The target was a DksA/TraR C4-type zinc finger domain-containing protein from Intrasporangiaceae, and the binder a 122-residue nanobody.

Target sequence: MTLPVVSPRRETTTALADQLSALENTLQVQLDTLPFASEDGVAVAHRANVENNLQEVRLALRLHAEGRYGTCIRCADPIAGVRLEVRPWATRCVRCADRFGW

Starting binder: QVQLVESGGGSVQPGESLRLSCQASGRLSEYISMAWYRQAPGKQRELVARIDSDGSTEYGDSAWGRFTISRDNTRNTVYLQMTSLNVEDTAVYYCNGLAKIPGNSSLELMYWGRGTQVTVSS

A model of the two together, with the target as the first chain:
Amino acid sequence: MTLPVVSPRRETTTALADQLSALENTLQVQLDTLPFASEDGVAVAHRANVENNLQEVRLALRLHAEGRYGTCIRCADPIAGVRLEVRPWATRCVRCADRFGW
Amino acid sequence: QVQLVESGGGSVQPGESLRLSCQASGRLSEYISMAWYRQAPGKQRELVARIDSDGSTEYGDSAWGRFTISRDNTRNTVYLQMTSLNVEDTAVYYCNGLAKIPGNSSLELMYWGRGTQVTVSS
């Protein structure tokens, strides 16, 4: 039985913050290599995808620093642990995320 | 790099139908889920329909009974068949995909297309 409740994958706040910071850096490097503006709608969408993911990672880092990691910012319900295992930067529970595309 | 390209939007009159298409890069079977969202001016983006890799579907309240999501793995395309359209369906429709990060099999990222405009006016 895997743990169904929200908890950090590791109990140390340093390990989680390191993981999120590494992802932030990866996304920032990707963004830095992309054209800032383009008439190609596919290229614009790709840049927006990287920017959106980066913004969510940064929000997760801020929430973690404030001691609010693991709680949905929309409904205040706990975020399931299995979701945080595959998406450690999640700031919303599955229900709120699916409703609005987060 | 993941790319999703929507097509099929346009202007129609109330009661008419449209079929939206979303061409996915790579093989469609490698996506955990695919979905359509929409955003009308001044409103929050909302789920229209989602289809998981096992074929399971979910529909948002606005789509119930009128819209159908489907997938064609041979064309790497996800469709949204819209019927009985009304003015409230006017929005930009976005294709959305959930896929593993290349080189990181445990983490998932959400990807969006550019959107396609659907306008329903009388």

The site comprised several helices and the target loops R87–W89 and G101–W102. Initially, the binder's CDR3 lay against target V86–W89, while its framework and CDR2 met target D98–G101. Numbering runs sequentially along each chain rather than following an antibody scheme. All structures and binding outcomes here were computed, and none came from an assay.

## Variant 1

With N104Y, L107Y and L109F in CDR3, the binder was predicted to bind far more tightly. Position 104, previously without steady contact, packed against target L23 and T26 and hydrogen-bonded to T26. Y107 kept target P88 and W89 but released V86, while F109 kept W89 and exchanged N53 for L23. The rings plausibly covered this largely nonpolar surface better, although no single swap could be credited. This became the working design.

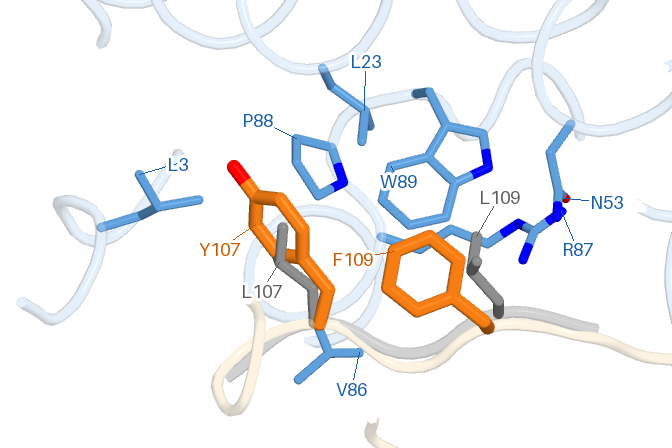
L107Y and L109F near target L23, P88 and W89, with old side chains gray, new ones orange and target residues blue. The close-ups each come from a single predicted structure, whose polar contacts are dashed; the text goes by what most predictions agree on, which may be fewer bonds.

## Variant 2

Following F109Y and Y111W, the modelled complex was less stable. Y109 kept target W89 but lost L23, perhaps because a hydroxyl suited that nonpolar neighbor poorly. W111 added target H46 to its N49 contact, and binder Y104 shifted its hydrogen bond from target T26 to Q30. Neither swap was kept.

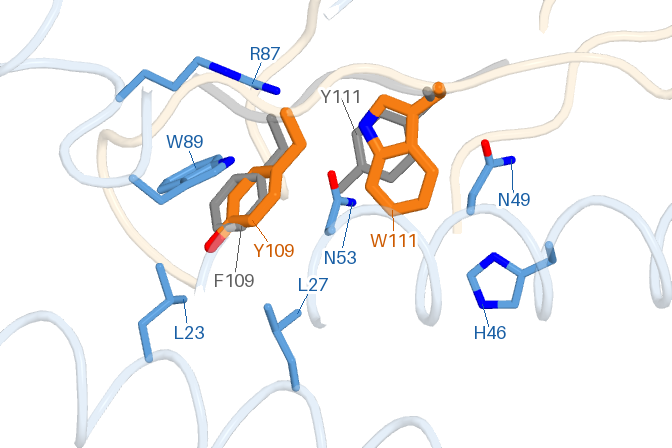
F109Y and Y111W near target L23, H46, N49 and W89.

## Variant 3

The Y104N, Y111R variant was expected to bind far less avidly than the working design. It could not be placed reliably on the target. The swaps removed the rings that had met target L23 and T26 (from 104) and N49 (from 111). Because the starting binder had docked with N104, suspicion fell more on the arginine.

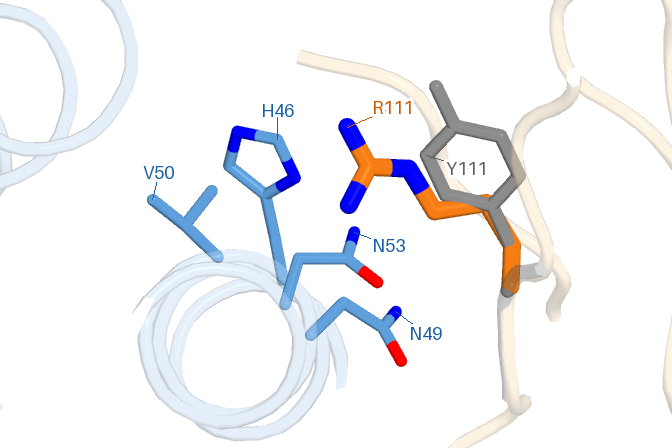
Y111R, laid onto the earlier pose, near target H46, N49 and N53.

## Variant 4

F109L and M110G made predicted binding far looser, with no dependable binding mode. F109 had rested on target L23 and W89, and M110 on G101 and W102. Shrinking both neighbors may have removed too much nonpolar surface at once.

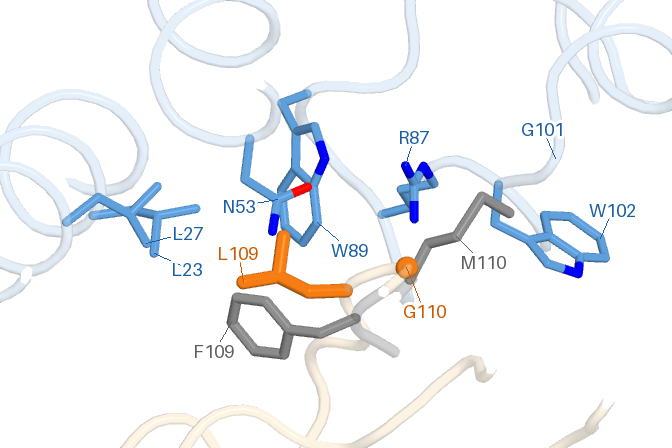
F109L and M110G near target L23, W89, G101 and W102.

## Variant 5

After Y107H, E108Y and F109V, the complex was predicted to be far less stable, and its geometry was uncertain. Both rings on target W89 were replaced by smaller side chains. Between them, E108 had hydrogen-bonded through its backbone to target V86 and R87, so the whole segment may have lost its seating.

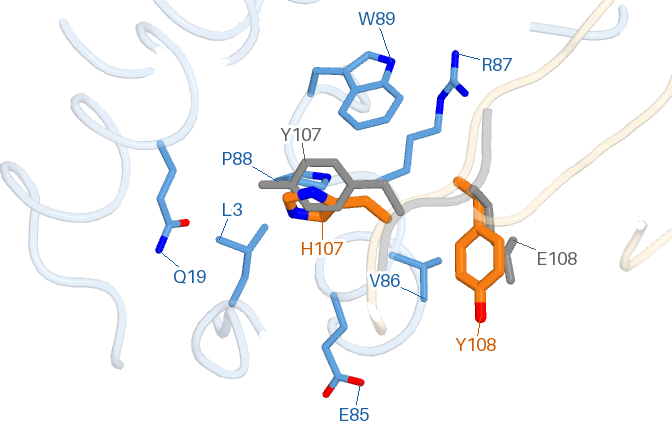
Y107H and E108Y, laid onto the earlier pose, near target V86, R87, P88 and W89.

## Variant 6

The Y107L, M110G variant was predicted to bind less avidly. L107 still covered target P88 and W89 and regained V86, but G110 only grazed its surroundings, leaving binder L98 to pack on target W102. Framework Q44 and R45 also lost contacts with target F100. Reduced packing was a plausible cause, and the working design stood.

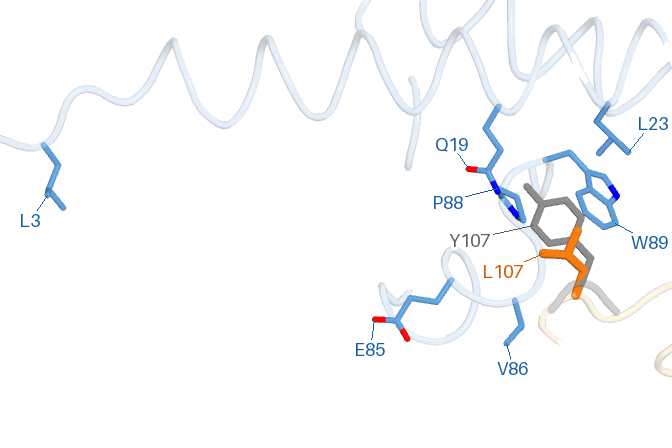
Y107L near target V86, P88 and W89.

## Variant 7

Carrying R50G and Y107S, the binder was computed to bind far more loosely and found no convincing placement. Glycine could not form the salt bridge from CDR2 to target D98, and serine offered little to cover target P88 and W89. Either loss could have been responsible.

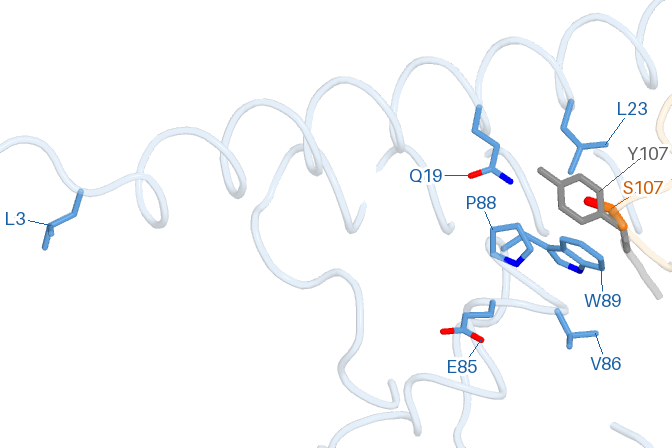
Y107S near target P88 and W89.

## Variant 8

Following Y104K, S106P and Y107F, the modelled complex was about equally stable. K104 gave up target L23 and T26, binder F109 also lost L23, and P106 only brushed V86. F107 kept target P88 and W89 and added Q19 and V86, possibly offsetting those losses. The swaps were not carried forward.

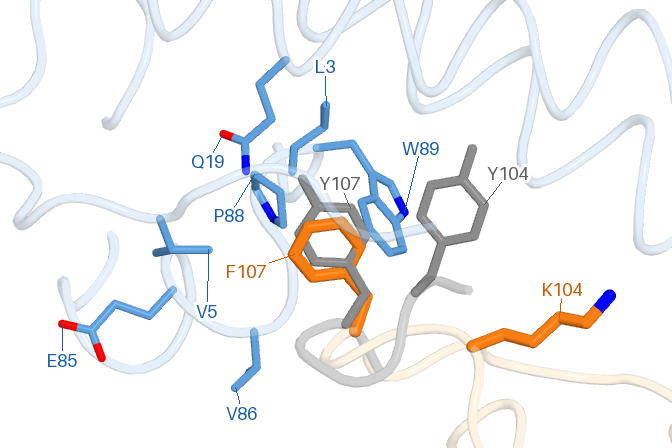
Y107F and Y104K, with target Q19, V86, P88 and W89.

## Variant 9

The Y104F, F109Y variant was expected to bind less avidly. Without its hydroxyl, residue 104 could not hydrogen-bond to target T26 and made no steady contact. Y109 again kept target W89 but not L23. Both variants containing it had fallen behind, suggesting a preference for phenylalanine, though variant 8 had lost L23 without a net cost.

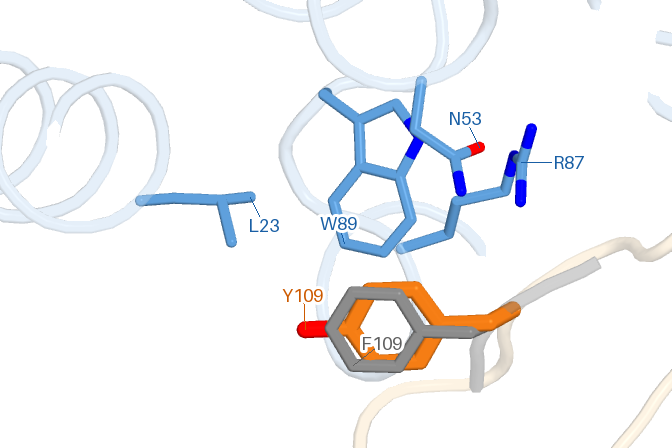
F109Y near target L23 and W89.

## Variant 10

Y107G and M110G left predicted binding far looser and the binder's position unresolved. The side chains covering target P88 and W89, and G101 and W102, were both gone. Variant 6 had still docked with G110 alongside L107, which suggested that bulk at 107 mattered, perhaps also because glycine made the loop more flexible.

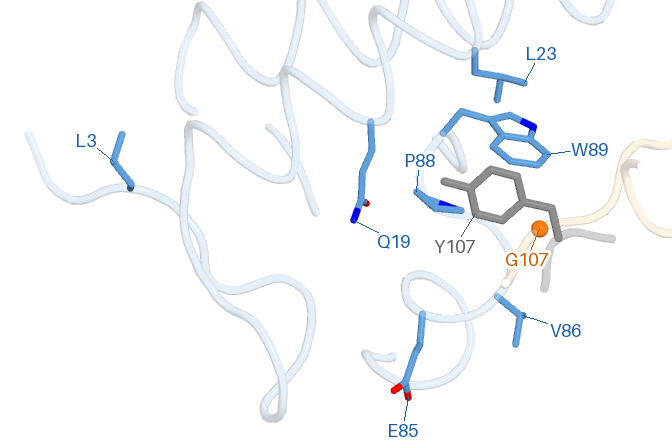
Y107G near target P88 and W89.

## Variant 11

With Y31I in CDR1 and A99L in CDR3, the complex was predicted to be more stable. Neither position touched the target steadily, before or after. Elsewhere, binder Y107 gained packing on target Q19, and binder R114 on target V42. Any benefit was presumably indirect, perhaps through loop shape. This became the working design.

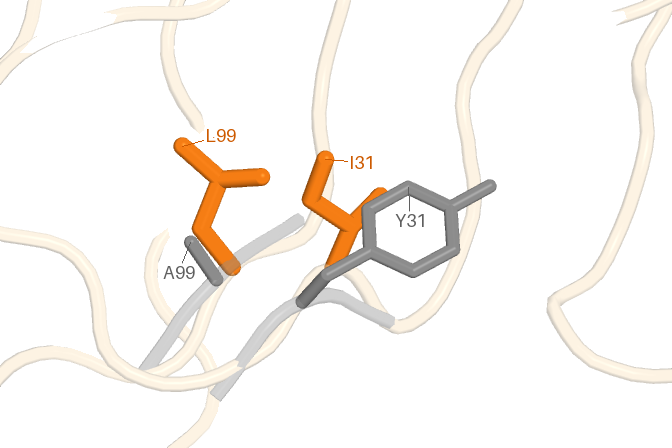
Y31I and A99L, with no target residue close enough to draw.

## Variant 12

The E30D, I101L variant was predicted to bind about as well as the working design. Both swaps preserved side-chain character at binder positions that had no steady target contact in either form, consistent with the lack of effect. Neither was adopted.

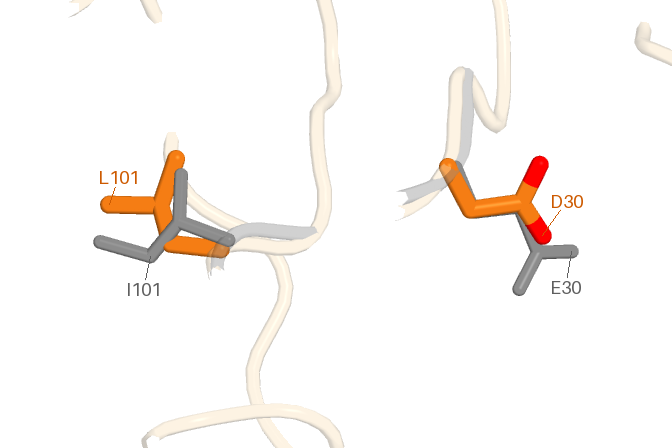
E30D and I101L, with no target residue close enough to draw.

## Variant 13

With R50Y and S106D, the binder was computed to bind far more loosely. Y50 packed on target W102 but forfeited the salt bridge to target D98, and framework Y37 lost its contacts with target D98 and G101. D106, like the serine, only skimmed target E85 and V86, though it brought a negative charge near E85. The disruption around D98 seemed the likelier cause.

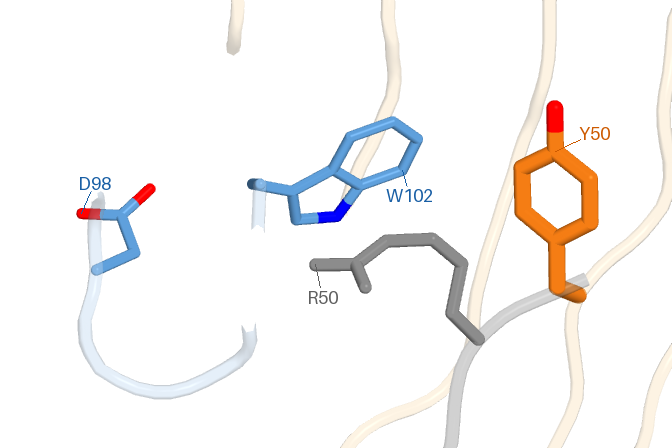
R50Y near target D98 and W102.

## Variant 14

Following Y107H and Y111L, the modelled complex was far less stable. H107 kept target P88 and W89 but lost the tyrosine's packing and hydrogen bond with Q19, plausibly through shorter reach. L111 still met target N49. Farther away, binder Y37 lost packing on target D98 and F100, and binder L47 lost its backbone bond to target R99.

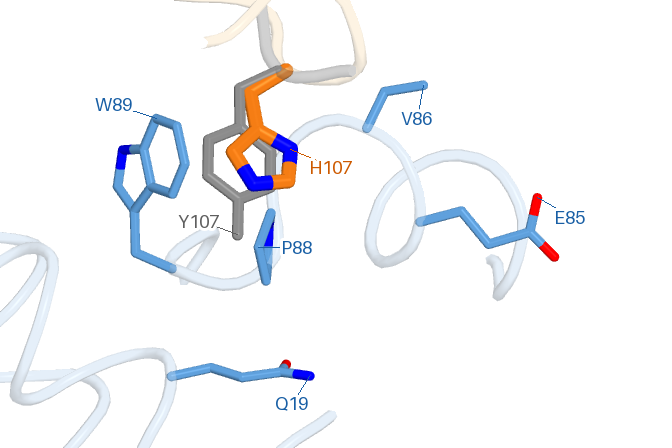
Y107H near target Q19, P88 and W89.

## Variant 15

The S106G, E108F variant was expected to bind far less avidly, and no trustworthy arrangement emerged. S106 had been peripheral, whereas E108 had packed on target V86 and made backbone bonds to V86 and R87. As in variant 5, a ring at 108 may have disturbed this pairing or sacrificed a useful negative charge near target arginines.

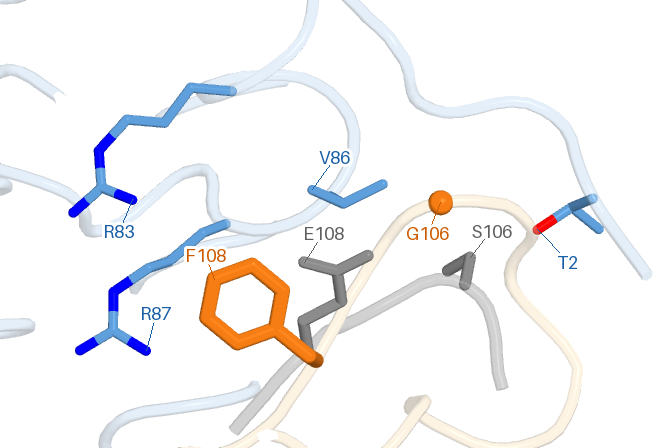
E108F and S106G, laid onto the earlier pose, near target R83, V86 and R87.

## Variant 16

E58D and Y107F left predicted binding about as tight as before. The shorter D58 no longer sat close to the like-charged target D98. F107 lost the hydrogen bond to target Q19 but still packed on Q19, P88 and W89, suggesting that the ring mattered more than its hydroxyl. The working design was retained.

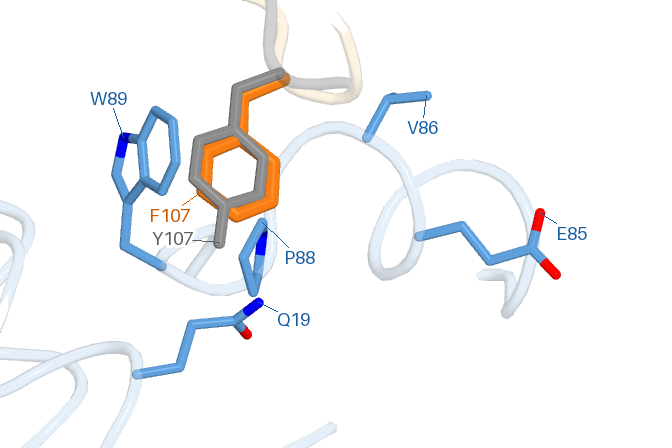
Y107F near target Q19, P88 and W89.

## Variant 17

After Y107V, M110Q and Y111L, the complex was predicted to be far less stable, with no reliable docking. The original residues had contacted target Q19, P88 and W89 (from 107), G101 and W102 (from 110), and N49 (from 111). Removing two rings and making 110 polar probably eroded packing along CDR3.

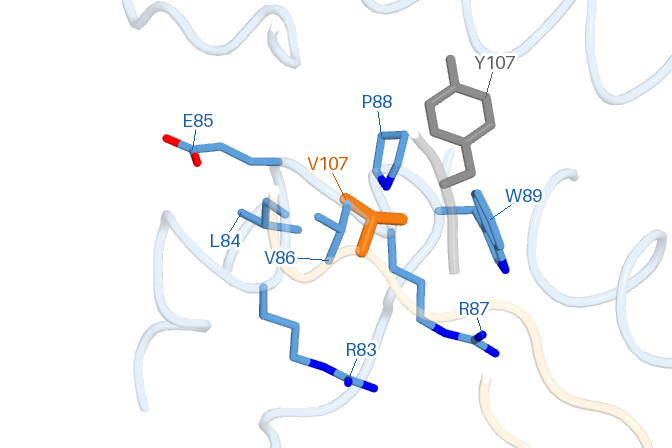
Y107V, laid onto the earlier pose, near target V86, P88 and W89.

## Variant 18

The L98K, S106G variant was predicted to bind more avidly. Binder L98 had only grazed target R87, whereas K98 formed a salt bridge with target D98, despite lying near the positive target R83. G106 remained peripheral. Binder E58 no longer approached target D98, and binder Y104 lost its hydrogen bond to target T26. Better charge pairing was the likely explanation, although the lysine was not tested alone. This became the working design, and its tolerance of G106 pointed to E108F as the liability in variant 15.

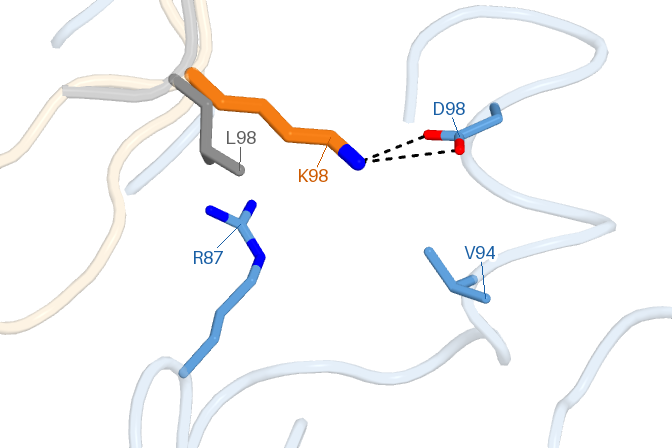
L98K near target R87, V94 and D98.

## Variant 19

With I32T, I101L and M110G, the binder was computed to bind much like the working design. Binder positions 32 and 101 made no steady contact either way. G110 gave up packing on target G101 and W102, and binder R45 lost its bond to target G101, while binder F109 gained target L23. Methionine thus appeared dispensable in this background, but the swaps were not kept.

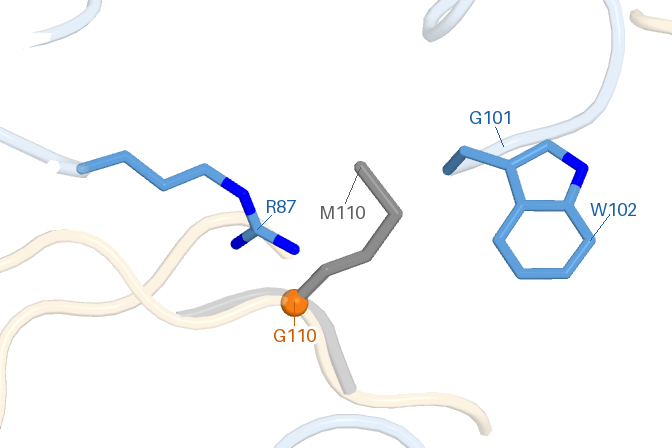
M110G near target R87, G101 and W102.

## Final design and target preferences

Variant 18 was the best overall, with a confidently modelled interface and far stronger predicted binding than the starting binder. It carried Y31I, L98K, A99L, N104Y, S106G, L107Y and L109F.

Final binder: QVQLVESGGGSVQPGESLRLSCQASGRLSEIISMAWYRQAPGKQRELVARIDSDGSTEYGDSAWGRFTISRDNTRNTVYLQMTSLNVEDTAVYYCNGKLKIPGYSGYEFMYWGRGTQVTVSS

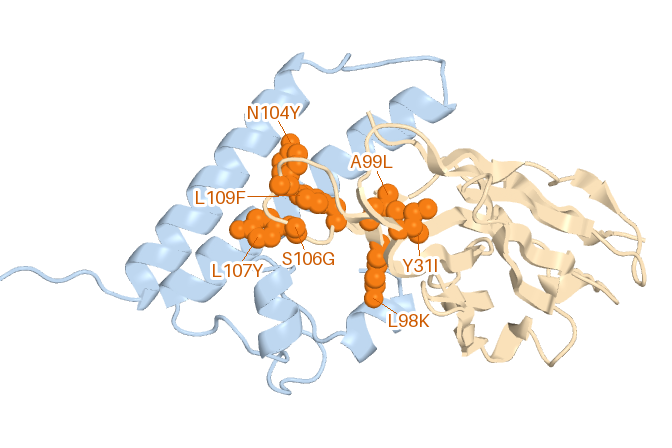
The whole final complex, with the target pale blue, the binder pale orange and side chains differing from the start as orange spheres.

The predictions favored aromatic CDR3 side chains around target P88 and W89: tyrosine or phenylalanine at 107 and phenylalanine at 109. Tyrosine at 104 extended coverage to target L23 and T26, though it appeared less essential. They also favored positive charge at target D98, supplied by binder R50 and K98. Between these patches, E108 paired with the target backbone at V86, and Y111 lay against target N49. Framework Y37, Q44 and R45, never swapped, held the stretch from target D98 to G101.

Predicted binding fell in variants that replaced R50 or Y111, put a ring at 108, replaced F109, or put histidine or a small residue at 107. Glycine at 110 was tolerated in only one background. Because every variant combined swaps, these preferences were inferences from recurring patterns.